A tyrosine on one of the target's helices is the landmark of this site, offering a binder both an aromatic ring to pack against and a hydroxyl to hydrogen-bond with. The target is a winged helix-turn-helix transcriptional regulator from Pseudomonadota, and the binder is a helical miniprotein of 85 residues.

Target sequence: MKSEQALETCLCMDLRAAAHRLTQLYDEAMAASGVSVTQFSQLHKLLTMDNPNLKDLAEVTGLDRSTLGRNIRVLEKKGLVTMQVGEDARSKNIQVTAKGKTVFKEAAPHWYAVQANLKDRIGEQGRNQLNHLLGELIGAAS

Starting binder: HEEEEEEEEEEEELLRKLDKLDTLILFYEGVLEVIVRLIEKAEKDGNSSKLKSLVNDFVEFLAEYEEVLEEKRRVEAELAKVRAQ

Folding the sequences together gives this model.
């Protein structure tokens, strides 16, 4: 690559472009399982959390409640989660259904296959550098 | 009676926790099976860098799997105590 002087690219937009393309890669690999990588990630978080509600999930994911609410409604419409009224009638707890657990388990091999290929592509040294740089960028935004 | 309701709520919570742990166990077993198959392929292909990465993943996922198994044992013991009351 030889170049005339080019404008410096925006880190935010570069990261968003990369995330978008990776999301497409995962979603394509997981399409037969009936979930997106986002839905798979949400099912995983729900399975590891103790009786979560939308507030709890928003705190862990960094997504606002309205975006999360729409995402959870899509999972509910697919039969993958249900909403239960907790002790506080204004809050509802989210439970993964039997179908959601089955889909989550069936999607896991496809998810891992993409993980393995990406790790192989960037190498161990590249992975370490990427993790470090992402940590620095997340820390600066805190 | 408040004591009976508290014991029933505790038991139900432990049962829900066991169900989540069982799902995670199946997730880890599924991922570990895939890793083994990919290791075997990498060995046949002579792909040393991919083999190293896959073995590292196997060790990490196995450790997490064992933690879930241990947590399941702890929750089962707690459930037994609640039921003995």

All structures and binding changes here are computed predictions, not measurements.

That tyrosine is Tyr112. At the start it meets Val31, Ile35 and Leu38 from the binder's first helix, and Asp57 and Phe61 from the second. Further back along the first helix, the binder lies against the target's Leu47, Lys101, Phe104 and Lys105. Each variant is made from, and compared with, the best design so far, which we call the baseline.

We begin with Asp19 to Glu, Lys20 to Tyr and Leu24 to Val in the first helix, plus Asn56 to Glu in the second. Put simply, these mutations are predicted to make the binder stick far less tightly. In the baseline, Asp19 forms a salt bridge with target Lys101, Lys20 hydrogen-bonds to the target backbone, Leu24 rests on target Leu47 and Thr48, and Asn56 is peripheral. The variant cannot be placed reliably on the target, so we cannot tell which change matters.

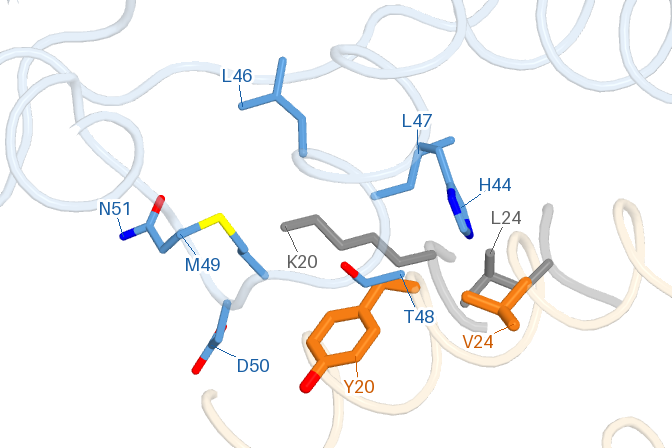
Lys20 to Tyr and Leu24 to Val near target Leu46, Leu47, Thr48 and Met49, with old side chains gray, new ones orange and target residues blue. The close-ups each come from a single predicted structure, whose polar contacts are dashed; the text follows the consensus of the predictions, so the two can differ.

In the Val34 to Glu variant, the predicted bond with the target is stronger than in the baseline. Valine at this first-helix position touches target Pro109, while glutamate reaches Tyr112 as well. Elsewhere, binder Phe27, Val31 and Leu54 gain contacts with target Phe40, Ala108 and Tyr112, respectively. No salt bridge appears, so the benefit may come from reach and seating more than from charge. Glu34 is carried forward.

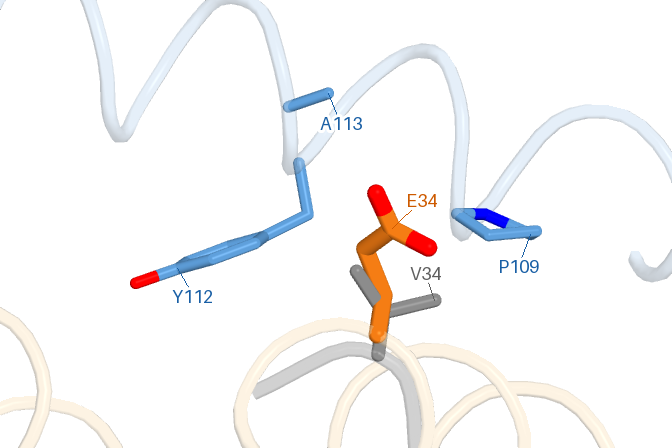
Val34 to Glu beside target Pro109, Tyr112 and Ala113.

When Phe27 to Met is introduced, the modelled complex is tighter. Methionine keeps the first helix against target Phe104 and Ala108 but gives up Phe40. Meanwhile, binder Thr23 picks up target Lys105, and binder Leu24 picks up Phe104. A flexible hydrophobic chain may let its neighbors settle better than a rigid ring does. Met27 joins the baseline.

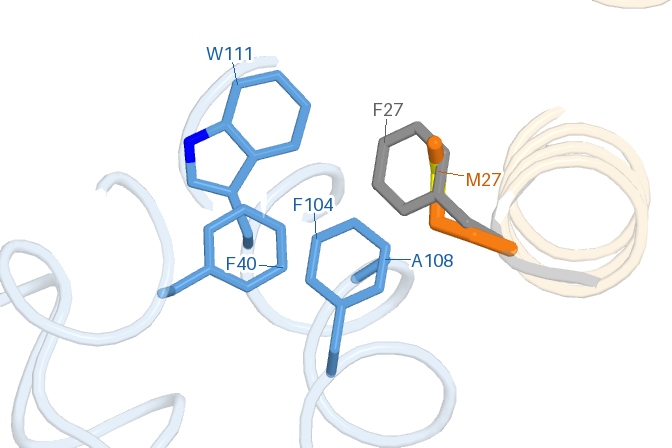
Phe27 to Met among target Phe40, Phe104, Ala108 and Trp111.

Now combine Leu26 to Lys, Glu34 to Asp, Leu38 to Trp and Lys52 to Gly. The computed verdict on binding: much worse. The old residues 26, 34 and 38 lie against target Lys105, Pro109 and Tyr112, respectively, and the variant has no dependable arrangement to compare. Like charges meeting at Lys105, a shorter reach at 34, excess bulk at 38 and a glycine loosening the second helix are all possible causes.

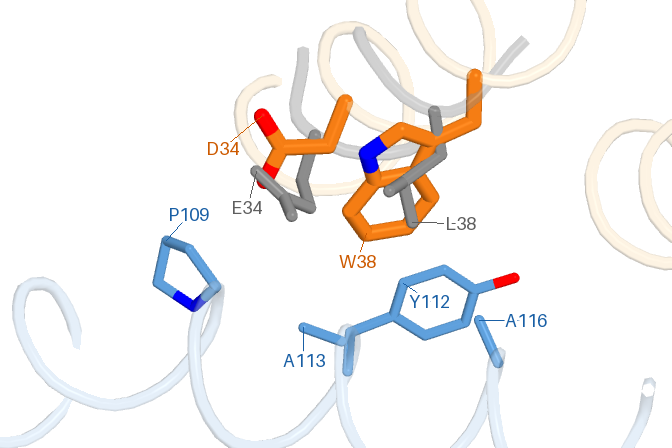
Leu38 to Trp and Glu34 to Asp near target Pro109, Tyr112, Ala113 and Ala116.

After Glu9 to Arg, the binder is expected to hold on about as tightly as the baseline does. Glu9, early in the first helix, has no lasting target contact, and arginine only grazes target Glu87. Opposite charges probably add little when they scarcely meet. Glu9 stays.

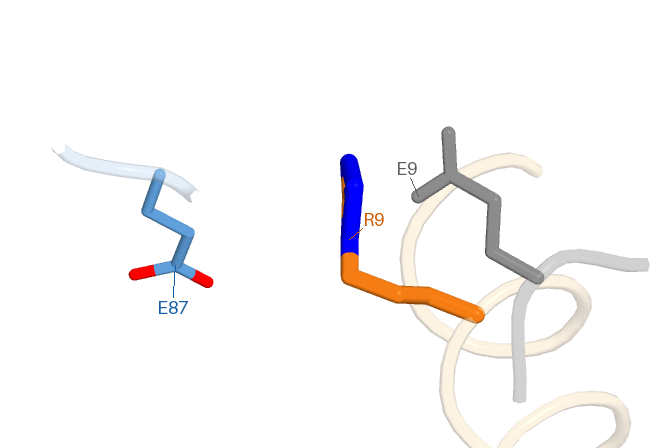
Glu9 to Arg near target Glu87.

For Leu38 to Phe, the predicted effect on binding is neutral. Leucine leans on target Tyr112, whereas phenylalanine lies against Ala113 and Ala116. Binder Glu34 gains contact with Tyr112 as Leu54 loses it, and binder Lys50 forms a salt bridge with target Asp120. This looks like an even trade, and the baseline is unchanged.

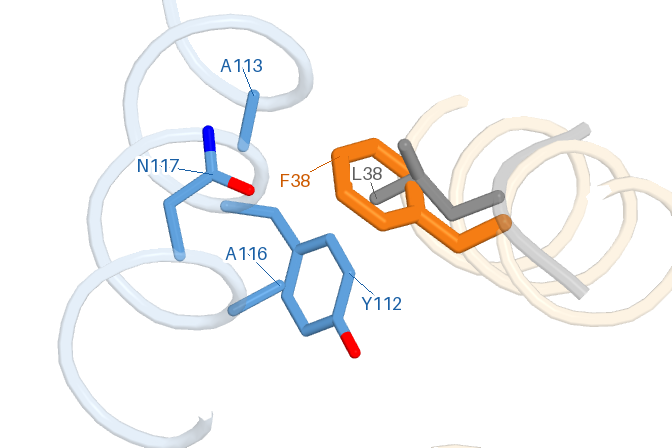
Leu38 to Phe beside target Tyr112, Ala113, Ala116 and Asn117.

In plain terms, Leu26 to Trp is predicted to make the binder stick less tightly. Both side chains rest on target Lys105, but with tryptophan present, binder Thr23, one helical turn away, loses its own contact with that lysine. The large ring may disturb the local fit without finding a new partner. We keep Leu26.

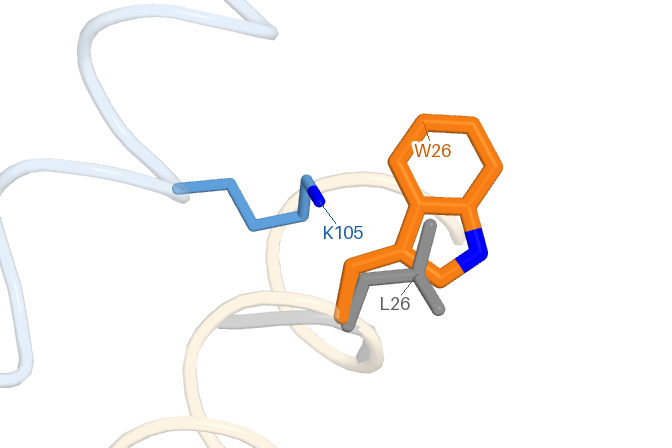
Leu26 to Trp beside target Lys105.

In the Ile35 to Phe variant, the modelled association is far weaker than in the baseline. Ile35 presses from the first helix onto target Tyr112, and with phenylalanine no trustworthy complex emerges. Since both residues are hydrophobic, shape is the likely issue: there may be no room for another ring here.

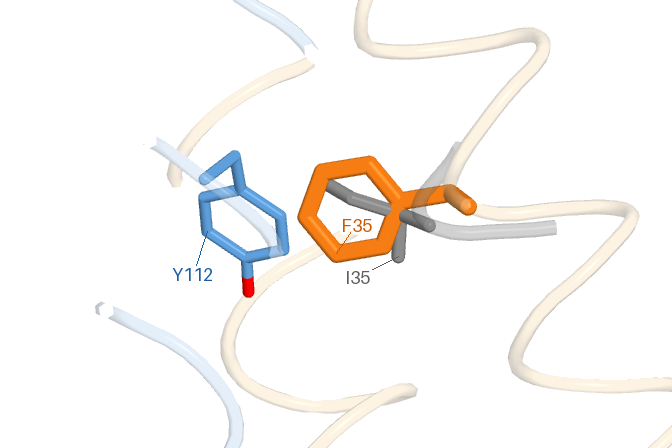
Ile35 to Phe beside target Tyr112.

When Asp19 to Gln, Thr23 to Val, Gly30 to Gln and Glu34 to Gln are introduced along the first helix, the predicted complex is much weaker. Gln19 loses the salt bridge to target Lys101. Val23 and Gln34 keep their predecessors' partners, and Gln30 adds packing against target Lys105 and Pro109. Lost charge pairing or crowding at the former glycine could be responsible, but neither is tested alone. Notice that added contacts do not guarantee a gain.

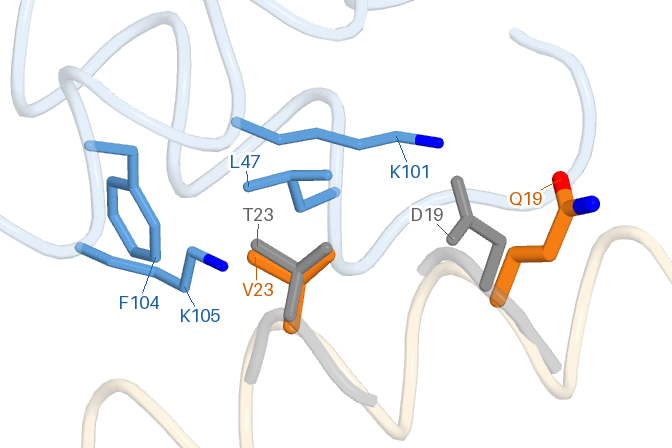
Thr23 to Val and Asp19 to Gln near target Leu47, Lys101, Phe104 and Lys105.

For Ser53 to Thr, in the second helix, the computed verdict is that binding holds steady. Serine just brushes target Lys119, while threonine, with its extra methyl group, packs against it. Binder Ser49 also gains a hydrogen bond to target Asp120. These additions apparently count for little, and Ser53 remains.

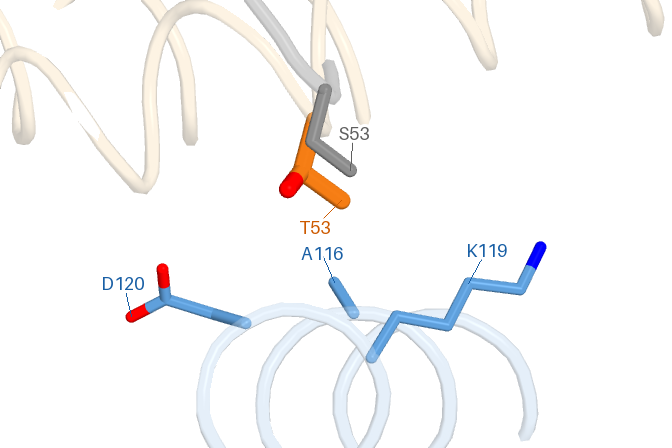
Ser53 to Thr near target Ala116, Lys119 and Asp120.

After Arg16 to Ala, Asp19 to Ser, Leu24 to Met and Ile35 to Leu, the binder is predicted to hold on far more loosely. Arg16 has little contact to lose. Ser19 replaces the salt bridge to target Lys101 with a hydrogen bond, Met24 adds target His44, and Leu35 still meets Tyr112. However, binder Thr23, Leu54 and Phe61 lose target Lys105, Tyr112 and Trp111, respectively. Losses on both helices suggest a shift in overall seating, which we cannot assign to one mutation.

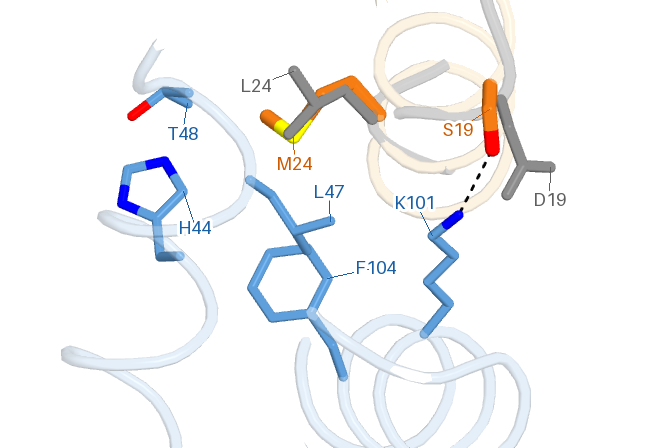
Leu24 to Met and Asp19 to Ser near target His44, Thr48, Lys101 and Phe104.

Lys20 to Glu has essentially no predicted effect on binding. Lysine donates hydrogen bonds to the backbone of target Leu46 and Met49 and lies against Leu47. Glutamate retains only the Leu47 contact, so the hydrogen bonds and the positive charge seem dispensable. The baseline keeps Lys20.

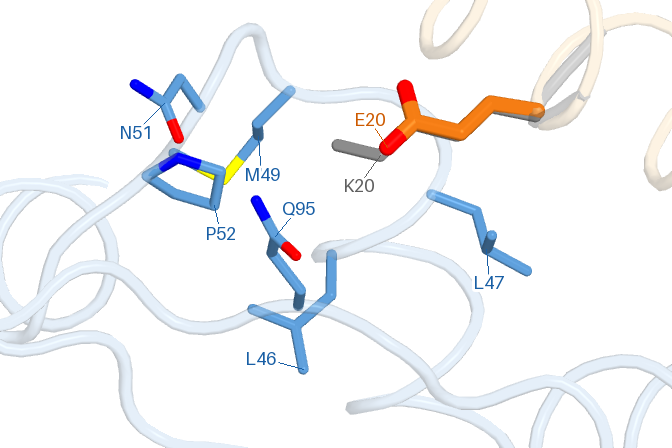
Lys20 to Glu near target Leu46, Leu47 and Met49.

Put simply, Lys50 to Ala leaves the modelled binder sticking much as before. Near the start of the second helix, lysine hydrogen-bonds to target Asn117 and rests against Asp120, whereas alanine hardly reaches Asp120. A new hydrogen bond from Asn47, in the binder's loop, to Asp120 may compensate. The mutation is not retained.

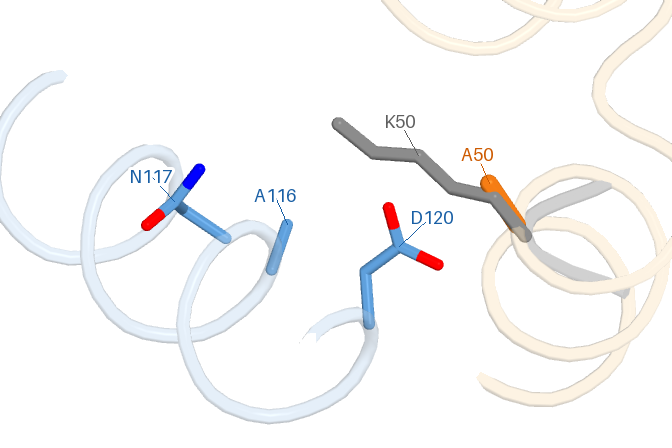
Lys50 to Ala near target Ala116, Asn117 and Asp120.

In the Lys20 to Tyr variant, predicted binding is about as strong as in the baseline. Tyrosine keeps target Leu47 and exchanges lysine's hydrogen bonds for packing and a backbone hydrogen bond at target Val96. Binder Arg16 gains target Gln95, while binder Thr23 loses Phe104. Lys20 again stays, but this tolerance suggests that Tyr20 alone does not explain our first variant's result.

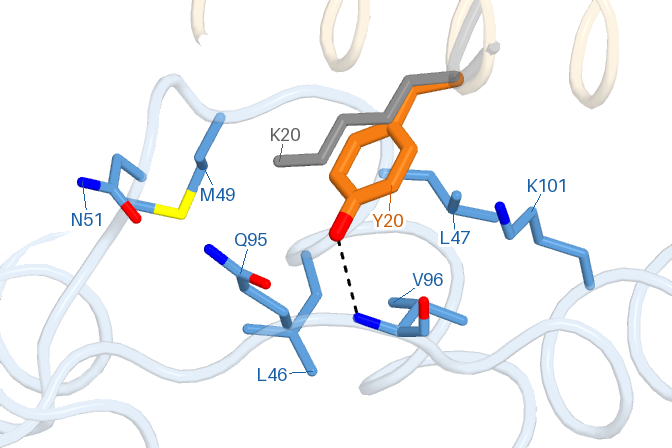
Lys20 to Tyr near target Leu46, Leu47, Met49, Gln95 and Val96.

When Val31 to Pro is introduced, the computed complex is far weaker. Valine sits against target Ala108 and Tyr112, and the proline variant finds no well-defined position on the target. Proline lacks the backbone amide hydrogen that a helix relies on, so it probably distorts the first helix in the middle of the interface.

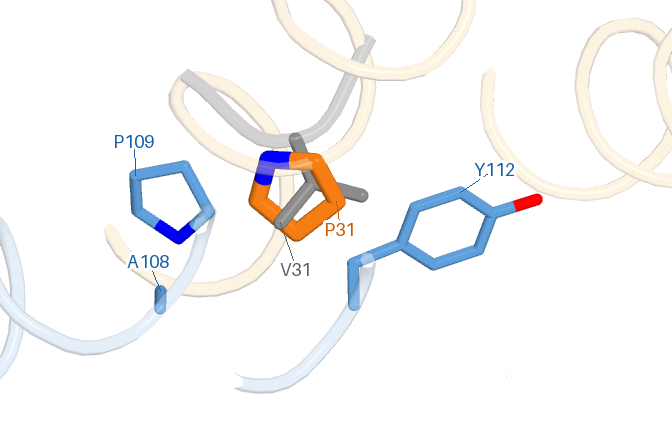
Val31 to Pro beside target Ala108, Pro109 and Tyr112.

Now combine Arg16 to Asn, Leu26 to Glu, Leu38 to Phe and Lys50 to Phe. The predicted verdict on binding: improved. Asn16 loses only a glancing contact with target Gln95. Glu26 preserves the packing against target Lys105 and adds a salt bridge to it. Phe38 spreads over target Tyr112, Ala113, Ala116 and Asn117, while Phe50 gives up the Asn117 hydrogen bond and lies on Ala116 and Asp120. Elsewhere in the binder, Asn47 hydrogen-bonds to Asp120, and Glu34 gains Tyr112 as Leu54 loses it.

Recall that Phe38 alone is neutral. The gain may come from the new charge pair, from both rings covering the small side chain of Ala116, or from these together. All four mutations enter the baseline.

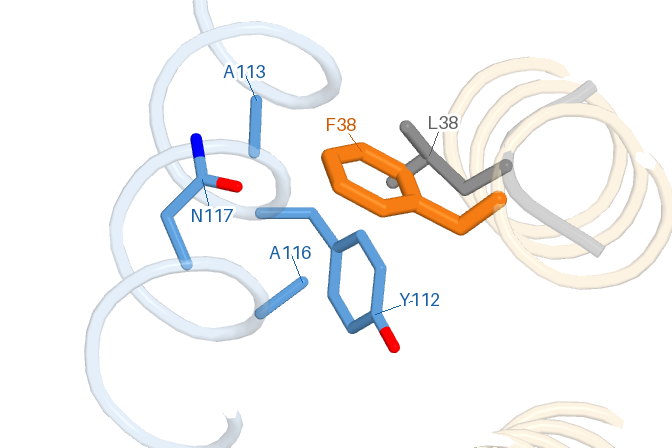
Leu38 to Phe with target Tyr112, Ala113, Ala116 and Asn117.

After Glu13 to Ser, Thr23 to Tyr, Gly30 to Leu and Phe50 to Arg, the binder is expected to hold on more loosely than the baseline does. Position 13 is marginal either way. Thr23 nestles among target Leu47, Lys101, Phe104 and Lys105, but tyrosine keeps only Lys101. Leu30 adds packing against target Lys105 and Pro109, and Arg50 trades target Ala116 for a hydrogen bond to Asn117 and a salt bridge with Asp120. Binder Asp19, Phe38 and Asn47 also lose contacts. Poor fit of the large ring at 23 is a plausible cause, though not an isolated one.

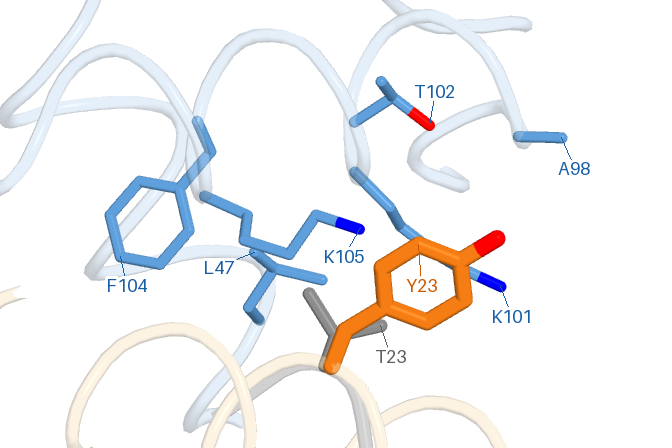
Thr23 to Tyr among target Leu47, Lys101, Phe104 and Lys105.

For Arg37 to Lys, the computed effect on binding is negligible. Neither side chain at this first-helix position makes lasting contact with the target, and the charge is conserved, so there is little reason to expect a change. Arg37 stays.

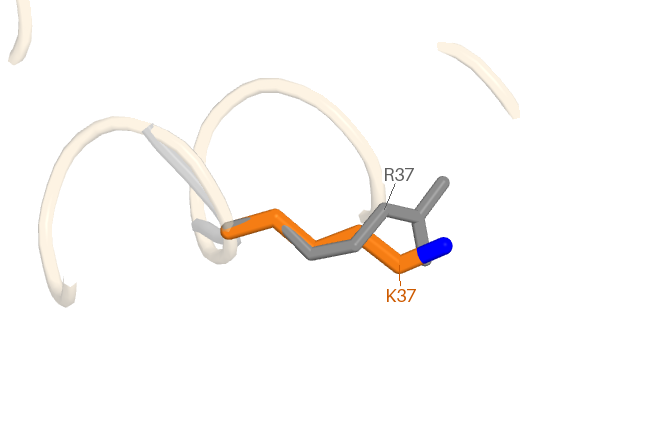
Arg37 to Lys, with no target residue close enough to be drawn.

The best design overall carries Arg16 to Asn, Leu26 to Glu, Phe27 to Met, Val34 to Glu, Leu38 to Phe and Lys50 to Phe. Its predicted binding is far better than that of the starting binder, and its interface is modelled with confidence.

Final binder: HEEEEEEEEEEEELLNKLDKLDTLIEMYEGVLEEIVRFIEKAEKDGNSSFLKSLVNDFVEFLAEYEEVLEEKRRVEAELAKVRAQ

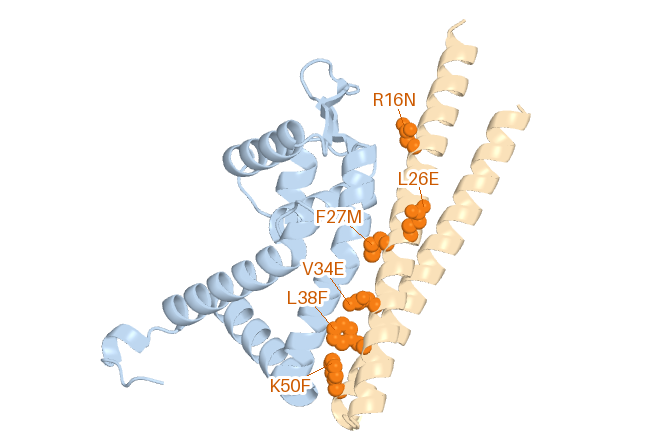
The whole final complex, with the target pale blue, the binder pale orange and side chains that differ from the start as orange spheres.

What, then, does this target want? The predictions favor close hydrophobic packing around its Tyr112, supplied by binder Val31, Ile35 and Phe61, with binder Asp57 hydrogen-bonding to the tyrosine and pairing with target Lys119. They favor flexible methionine over phenylalanine at binder position 27, against target Phe104 and Ala108, and the longer glutamate over valine at 34, beside target Pro109.

Less certainly, because the evidence comes from combined mutations, they favor acidic binder residues at 19 and 26 facing target Lys101 and Lys105, a compact threonine at 23, glycine at 30, and aromatic rings at 38 and 50 over target Ala116. Binder positions 9, 20, 37 and 53 tolerate the substitutions tried. The predictions argue against proline at 31, phenylalanine at 35 and tryptophan at 26, and they suggest caution in replacing Asp19, since every variant that does so fares far worse.